# Fitting a nanobody to a charged and greasy helical surface

How do you cover a greasy patch without stranding the charges around it? That is the problem posed by this mostly helical site on a nuclear transport factor 2 family protein from Flavobacteriaceae. Its hydrophobic side chains benefit from burial, while their acidic and basic neighbours need water or a polar partner.

Nothing here has been tested at the bench: every structure and every effect on binding is computed.

Target sequence: MKKLFLLGLIFSLILSCDNKPQQYFSESQEIEAIKTRIKAYENQDWTTYKSQFLDSAQVFHNQNTGIPYLESLKRQQDIIANFASYGFVEDKTILEMVIDKDNNKWVNYWSVWSGKLKANGKEITFPVHLTTQFLDGKILKEYGYYDTAKLTAAFIELEAEQLEQNTSLAVE

Starting nanobody: QVQLQESGGGLVQAGGSLRLSCAVSGITFSTLTMYWYRQAPGKQRELVAIIWPAGYPIYADSAKGRFTISRDNTKNTVYLQMDNLKPEDTAVYYCNARKGDDSYWGQGTQVTVSS

Predicted structure:
Amino acid sequence: MKKLFLLGLIFSLILSCDNKPQQYFSESQEIEAIKTRIKAYENQDWTTYKSQFLDSAQVFHNQNTGIPYLESLKRQQDIIANFASYGFVEDKTILEMVIDKDNNKWVNYWSVWSGKLKANGKEITFPVHLTTQFLDGKILKEYGYYDTAKLTAAFIELEAEQLEQNTSLAVE
Amino acid sequence: QVQLQESGGGLVQAGGSLRLSCAVSGITFSTLTMYWYRQAPGKQRELVAIIWPAGYPIYADSAKGRFTISRDNTKNTVYLQMDNLKPEDTAVYYCNARKGDDSYWGQGTQVTVSS
Repeated sequence: MKKLFLLGLIFSLILSCDNKPQQYFSESQEIEAIKTRIKAYENQDWTTYKSQFLDSAQVFHNQNTGIPYLESLKRQQDIIANFASYGFVEDKTILEMVIDKDNNKWVNYWSVWSGKLKANGKEITFPVHLTTQFLDGKILKEYGYYDTAKLTAAFIELEAEQLEQNTSLAVE
Repeated sequence: QVQLQESGGGLVQAGGSLRLSCAVSGITFSTLTMYWYRQAPGKQRELVAIIWPAGYPIYADSAKGRFTISRDNTKNTVYLQMDNLKPEDTAVYYCNARKGDDSYWGQGTQVTVSS
């Protein structure tokens, strides 16, 4: 009688303990999808890159207005065309997934972007934060936050150098 | 032959706005990097803004927060929206198109900002 009562009490305590679903994940299929997309970006594997997105996916890099992900990709392609090498620093990379109050899955990505300019060999680095909403295992929305001041300054300097160089060549 | 034609300049009071346009013909516009430059009297020509083929904008410090560069590939046109204009923005504004090593210039449009 006492042993059955104690066993029933322990069983009742176990059943009453778990009322909150897990909302933080250090591993998930969605985290692996982000790793795959980043590696594809670094390797210019645009087929694999695109396969991670819903057709309707919207991208919000440094802005409140979304653009179609294919338009964002074209802008990213324009940028990296100026670099002899580029990528994300792996030992500076942190990923996590969270589930918000509305059951949306978000992957947070922190890293450092690094690139070397073709024209003058300058190395440019800046920290990057991406937060990416998934639907049915694919990217629906991505928000990106990073300071482009170093990138802007480098391209402005290249334009000033080109303008001076063209003036010197015209004299010859 | 490639032609760049600026329009939309004029006289405006300080704090006002203007929208410059540059229509491009004779070359495939969608592959061009487009530029706005300006030159005030007695000064060197200086960069104002860049817009890459897919629409990524770059702004010089003098333009940041007040000017917006944009493009419409269906109209072969680049724009410069200039807000909160100041007397020091008075200049001839030039559009420039680049493809590889080739560079093409418009004739310029005068912007005059009175105090």

Numbering runs sequentially along each chain, without an antibody scheme. In the starting model, the binder's CDR2 loop lies against target K74, R75, D78, I79, T152, F155 and I156, while binder Y35, Y37, L47 and R98 gather around target E159. Each mutant swaps binder residues in the working design, the best so far, which begins as this nanobody.

## 1. P53L and Y56F

Q: How does the P53L, Y56F mutant stack up against the working design?

A: Far behind, by prediction. In CDR2, P53 rests on target D78, and Y56 on target R75 and I79. The mutant has no reliable placement, and neither swap can be singled out.

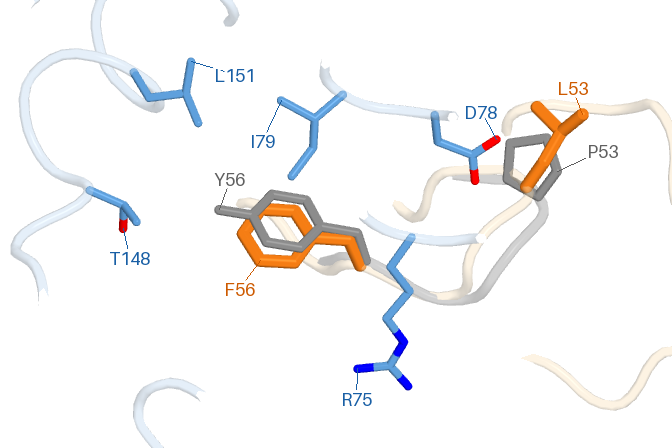
P53L and Y56F overlaid on the earlier pose near target R75, D78 and I79, with old side chains gray, new ones orange and target residues blue. In every panel, a dashed line is a polar contact in that particular model; only those that persist from model to model count as bonds in the text.

## 2. Y35N and Y56R

Q: Would Y35N with Y56R tighten or loosen the grip?

A: Loosen it greatly, says the model, which finds no convincing pose. Y35 in CDR1 normally hydrogen-bonds to target E159. An arginine at binder position 56 may repel target R75, though the swaps are not separated here.

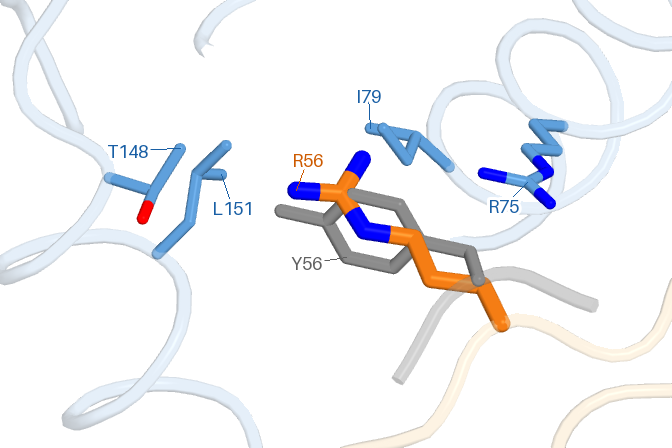
Y56R near target R75 and I79.

## 3. W52H

Q: Is the W52H mutant a stronger binder?

A: No, it is predicted to be much weaker, with an uncertain pose. W52 in CDR2 spans target D78, I79 and F155. Histidine is probably too small and polar to cover that partly greasy surface.

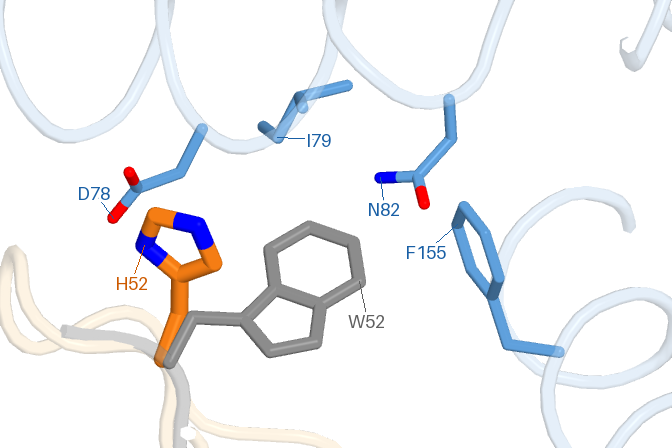
W52H overlaid on the earlier pose near target D78, I79 and F155.

## 4. A54P and Y56F

Q: Is A54P with Y56F likely to gain or lose affinity?

A: It is expected to lose a great deal, and cannot be placed reliably. In CDR2, A54 nestles against target K74 and R75 and makes backbone hydrogen bonds to R75 and D78. Proline, lacking an amide hydrogen, could disrupt these, but losing the binder's Y56 hydroxyl may also matter.

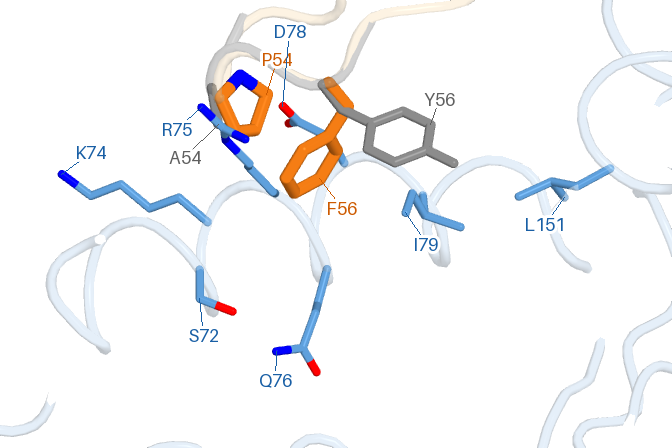
A54P and Y56F overlaid on the earlier pose near target K74, R75, D78 and I79.

## 5. A54M and G55Y

Q: Could A54M with G55Y give a tighter hold?

A: No, the computed hold is far looser, with no settled pose. Binder G55 grazes target R75, right beside the closely fitted A54. Two bulky replacements may crowd this turn.

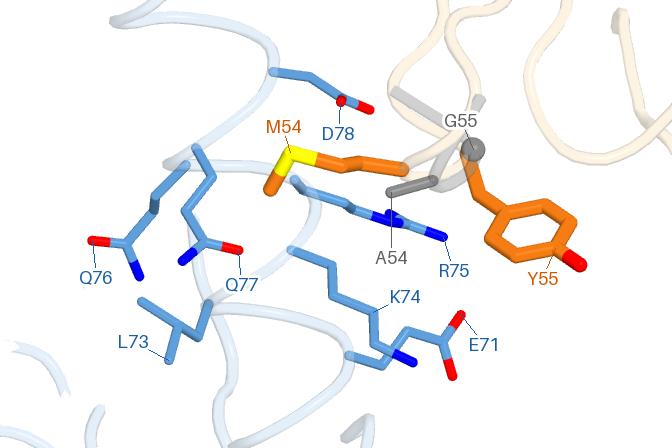
A54M and G55Y overlaid on the earlier pose near target K74, R75 and D78.

## 6. R98K

Q: How does R98K compare with the working design?

A: It comes out ahead in predicted binding. In CDR3, lysine keeps arginine's salt bridge to target E159 and adds a hydrogen bond to target Q162. Elsewhere, binder W105 now meets target L163, while binder Y37 loses its hydrogen bond to E159. The more compact charged group may fit this corner better. R98K joins the working design.

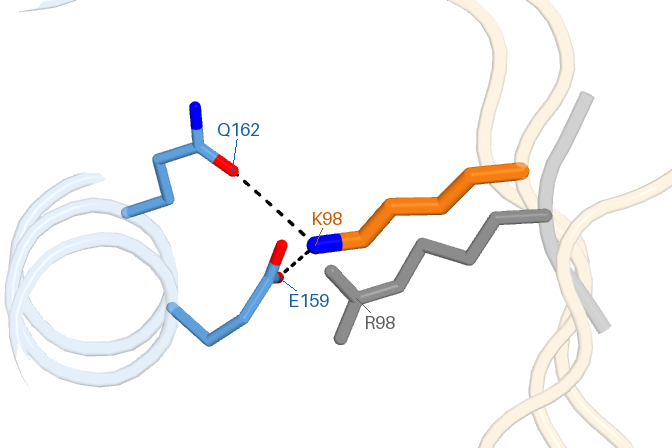
R98K near target E159 and Q162.

## 7. Y56L

Q: Would Y56L tighten or loosen the grip?

A: Likely neither, according to the model. Leucine leans on target I79 as tyrosine does, suggesting that an aliphatic side chain can do this job. The working design keeps Y56.

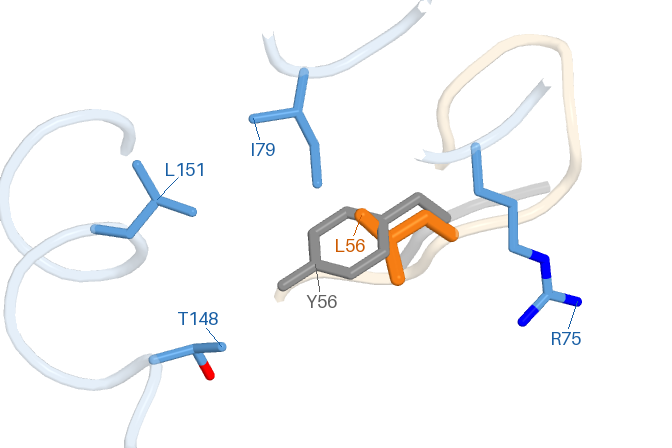
Y56L near target R75 and I79.

## 8. Y35F and P53Y

Q: Does Y35F with P53Y make a stronger binder?

A: No, a far weaker one is predicted, without a dependable pose. Y35F removes the hydroxyl available to target E159, and P53Y puts a large ring where proline meets target D78. Either could contribute.

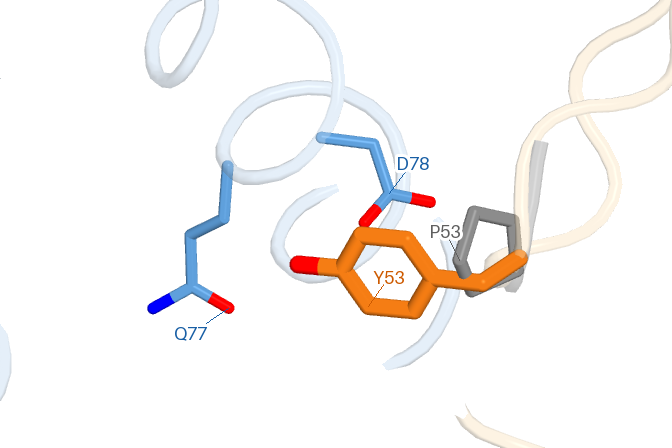
P53Y overlaid on the earlier pose near target Q77 and D78.

## 9. P53L

Q: Should P53L alone gain or lose affinity?

A: A large loss is predicted. Proline's packing against target D78 gives way to a backbone hydrogen bond with the same residue. That bond apparently cannot make up for the ring, which may also hold CDR2 in shape.

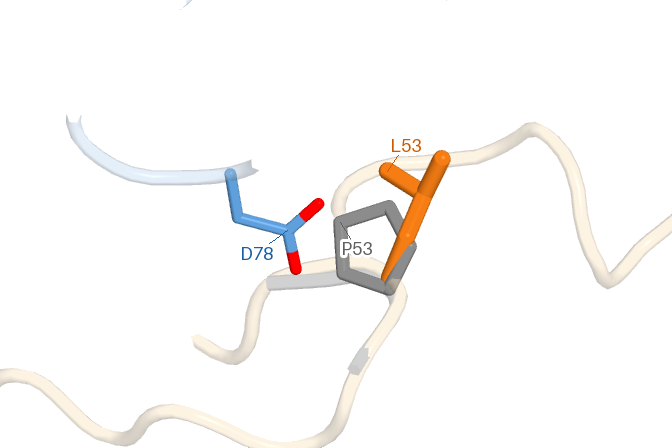
P53L near target D78.

## 10. I50E

Q: Could I50E give a tighter hold?

A: No, the modelled hold is much looser and the pose unresolved. I50 in CDR2 just brushes target E159, so glutamate plausibly brings like charges together.

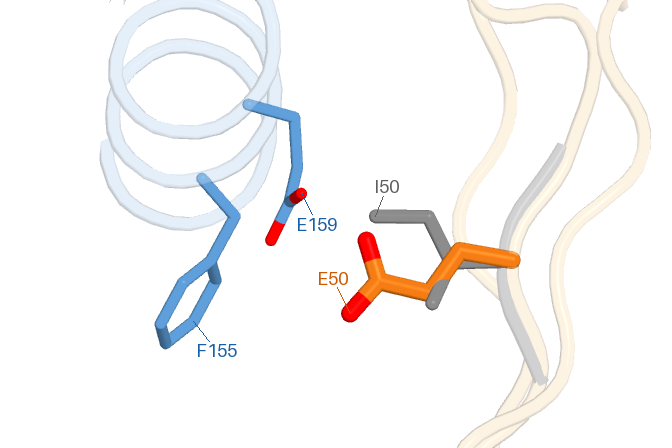
I50E overlaid on the earlier pose near target F155 and E159.

## 11. I50V

Q: Where does I50V stand against the working design?

A: Far behind in the prediction, with no trustworthy pose. Isoleucine's light contact with target E159 does not explain why removing one carbon costs so much. Perhaps it supports neighbouring binder side chains.

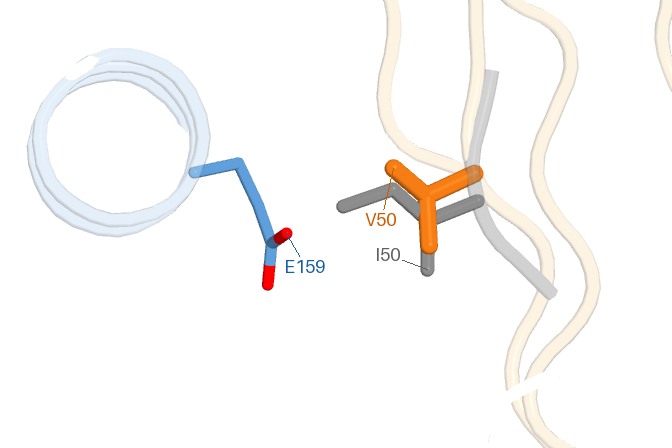
I50V near target E159.

## 12. K98Y

Q: Would K98Y tighten or loosen the grip?

A: Loosen it sharply, the model suggests, leaving the placement uncertain. Binder K98 pairs with target E159 and hydrogen-bonds to Q162. Tyrosine is bulky and cannot form the salt bridge, a likely reason for the loss.

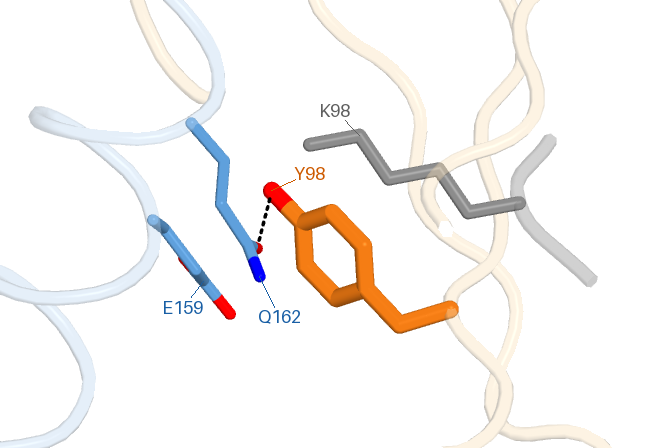
K98Y near target E159 and Q162.

## 13. W52F and P57A

Q: Is the W52F, P57A mutant a stronger binder?

A: Yes, it is predicted to be much stronger. Phenylalanine covers target D78, I79 and F155 as tryptophan does, and binder Y37 regains its hydrogen bond to target E159. CDR2 position 57 makes no lasting target contact before or after. The smaller ring may fit better, or alanine may relax the loop, so the credit cannot be assigned. Both swaps join the working design.

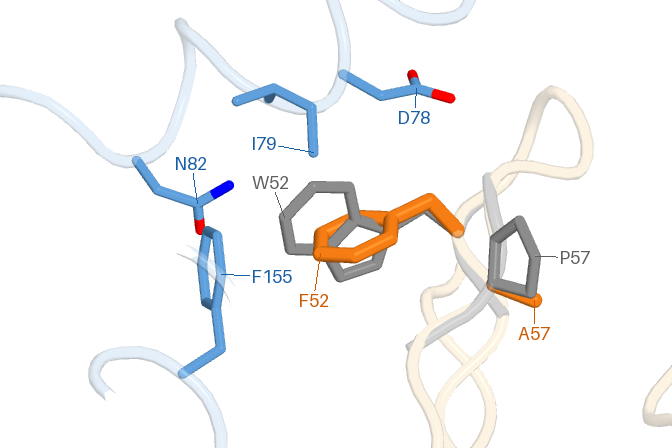
W52F and P57A with target D78, I79, N82 and F155.

## 14. I58G and D101N

Q: Is I58G with D101N likely to gain or lose affinity?

A: A heavy loss is expected, and no clear pose emerges. I58 in CDR2 sits against target T152, F155 and I156, whereas D101 in CDR3 has no consistent target partner. Lost hydrophobic packing is the likelier cause, though it is not isolated.

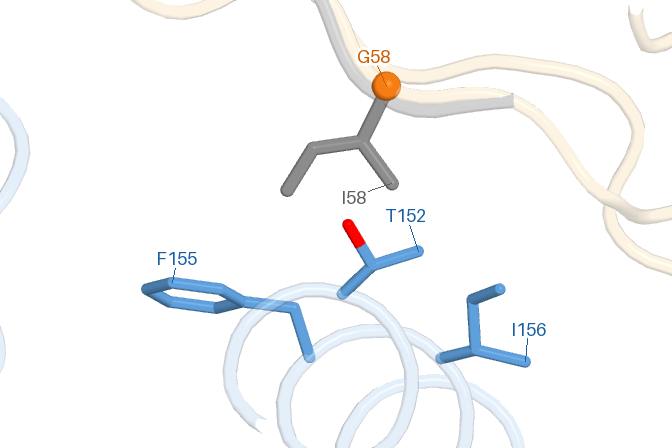
I58G overlaid on the earlier pose near target T152, F155 and I156.

## 15. S103D

Q: Could S103D give a tighter hold?

A: No, the predicted hold stays similar. Serine in CDR3 hardly reaches target N166, while aspartate hydrogen-bonds to it. The new bond may only repay the cost of displacing water. The working design keeps S103.

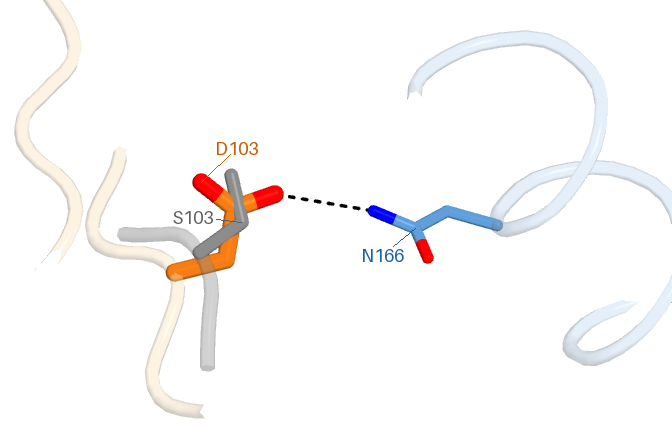
S103D near target N166.

## 16. Y56E and I58L

Q: How does Y56E with I58L stack up?

A: Behind the working design in computed binding. Glutamate only skims target R75 and I79, where tyrosine lies snugly. Leucine keeps target T152 and F155 but loses I156. Both swaps thin the packing, and either may account for the drop.

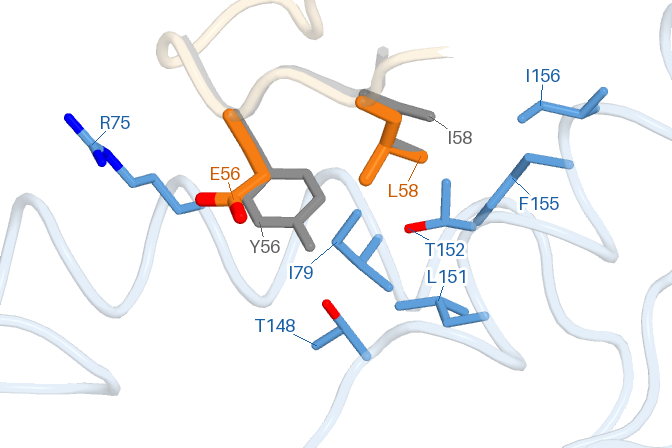
Y56E and I58L near target R75, I79, T152, F155 and I156.

## 17. I50Q

Q: Would I50Q tighten or loosen the grip?

A: It is predicted to loosen it greatly, with no firm pose. Binder I50 lightly contacts target F155 and E159. Since neutral glutamine and valine both fare badly, shape and hydrophobic bulk probably matter here beyond charge.

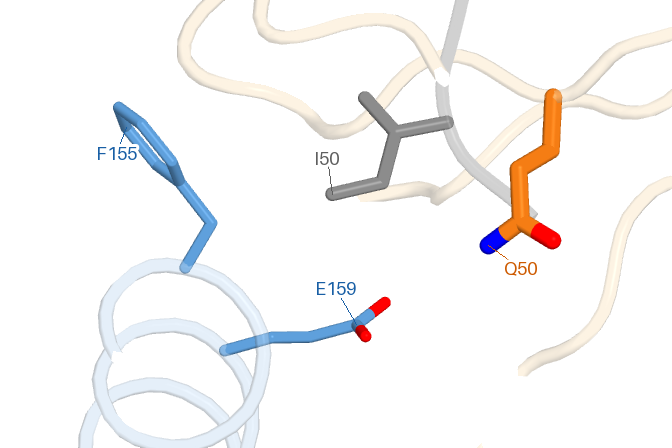
I50Q near target F155 and E159.

## 18. Y35N

Q: Does Y35N alone make a stronger binder?

A: No, the model rates it about equal. Asparagine gives up tyrosine's hydrogen bond and most of its contact with target E159, but binder I50 settles against target F155, perhaps compensating. This points toward Y56R as the trouble in mutant 2, although the background differs. The working design keeps Y35.

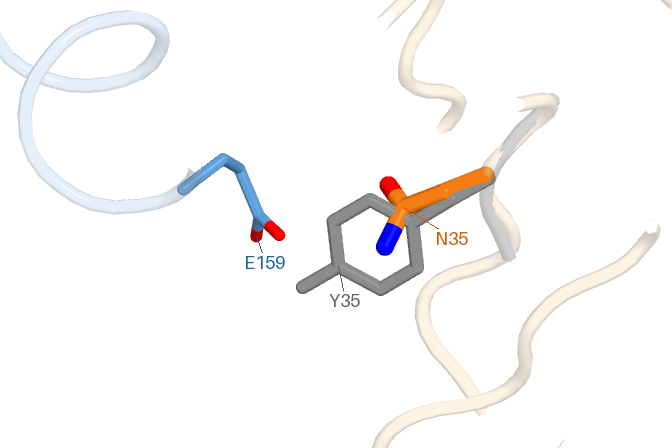
Y35N near target E159.

## What this target wants

The best design carries W52F, P57A and R98K. It is predicted to bind far better than the start, with a confidently modelled interface.

Final sequence: QVQLQESGGGLVQAGGSLRLSCAVSGITFSTLTMYWYRQAPGKQRELVAIIFPAGYAIYADSAKGRFTISRDNTKNTVYLQMDNLKPEDTAVYYCNAKKGDDSYWGQGTQVTVSS

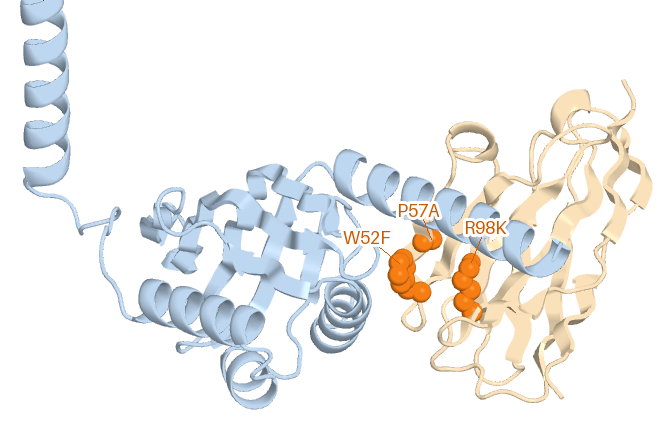
The final complex, with the target pale blue, the binder pale orange and side chains that differ from the start as orange spheres.

The predictions favor hydrophobic cover from CDR2: phenylalanine at 52 over target I79 and F155 (tested only alongside alanine at 57), tyrosine or leucine at 56 against target I79, and isoleucine at 58 across target T152, F155 and I156. They also favor keeping binder I50, despite its slight contact, and the compact P53, A54, G55 turn beside target R75 and D78.

At target E159, they favor a positive partner, with lysine the best tried at binder position 98. Binder Y35 and Y37 add hydrogen bonds, though Y35 can give way to asparagine. The binder's framework completes the surface, with L47 on target I156 and E159, and Y37, R45 and W105 on target L163.

The models argue against histidine at binder position 52, tyrosine at 98, and smaller or polar residues at 50. Bulk in the turn, charge at 56 and glycine at 58 also look unfavorable, although apart from P53L that evidence comes from paired swaps.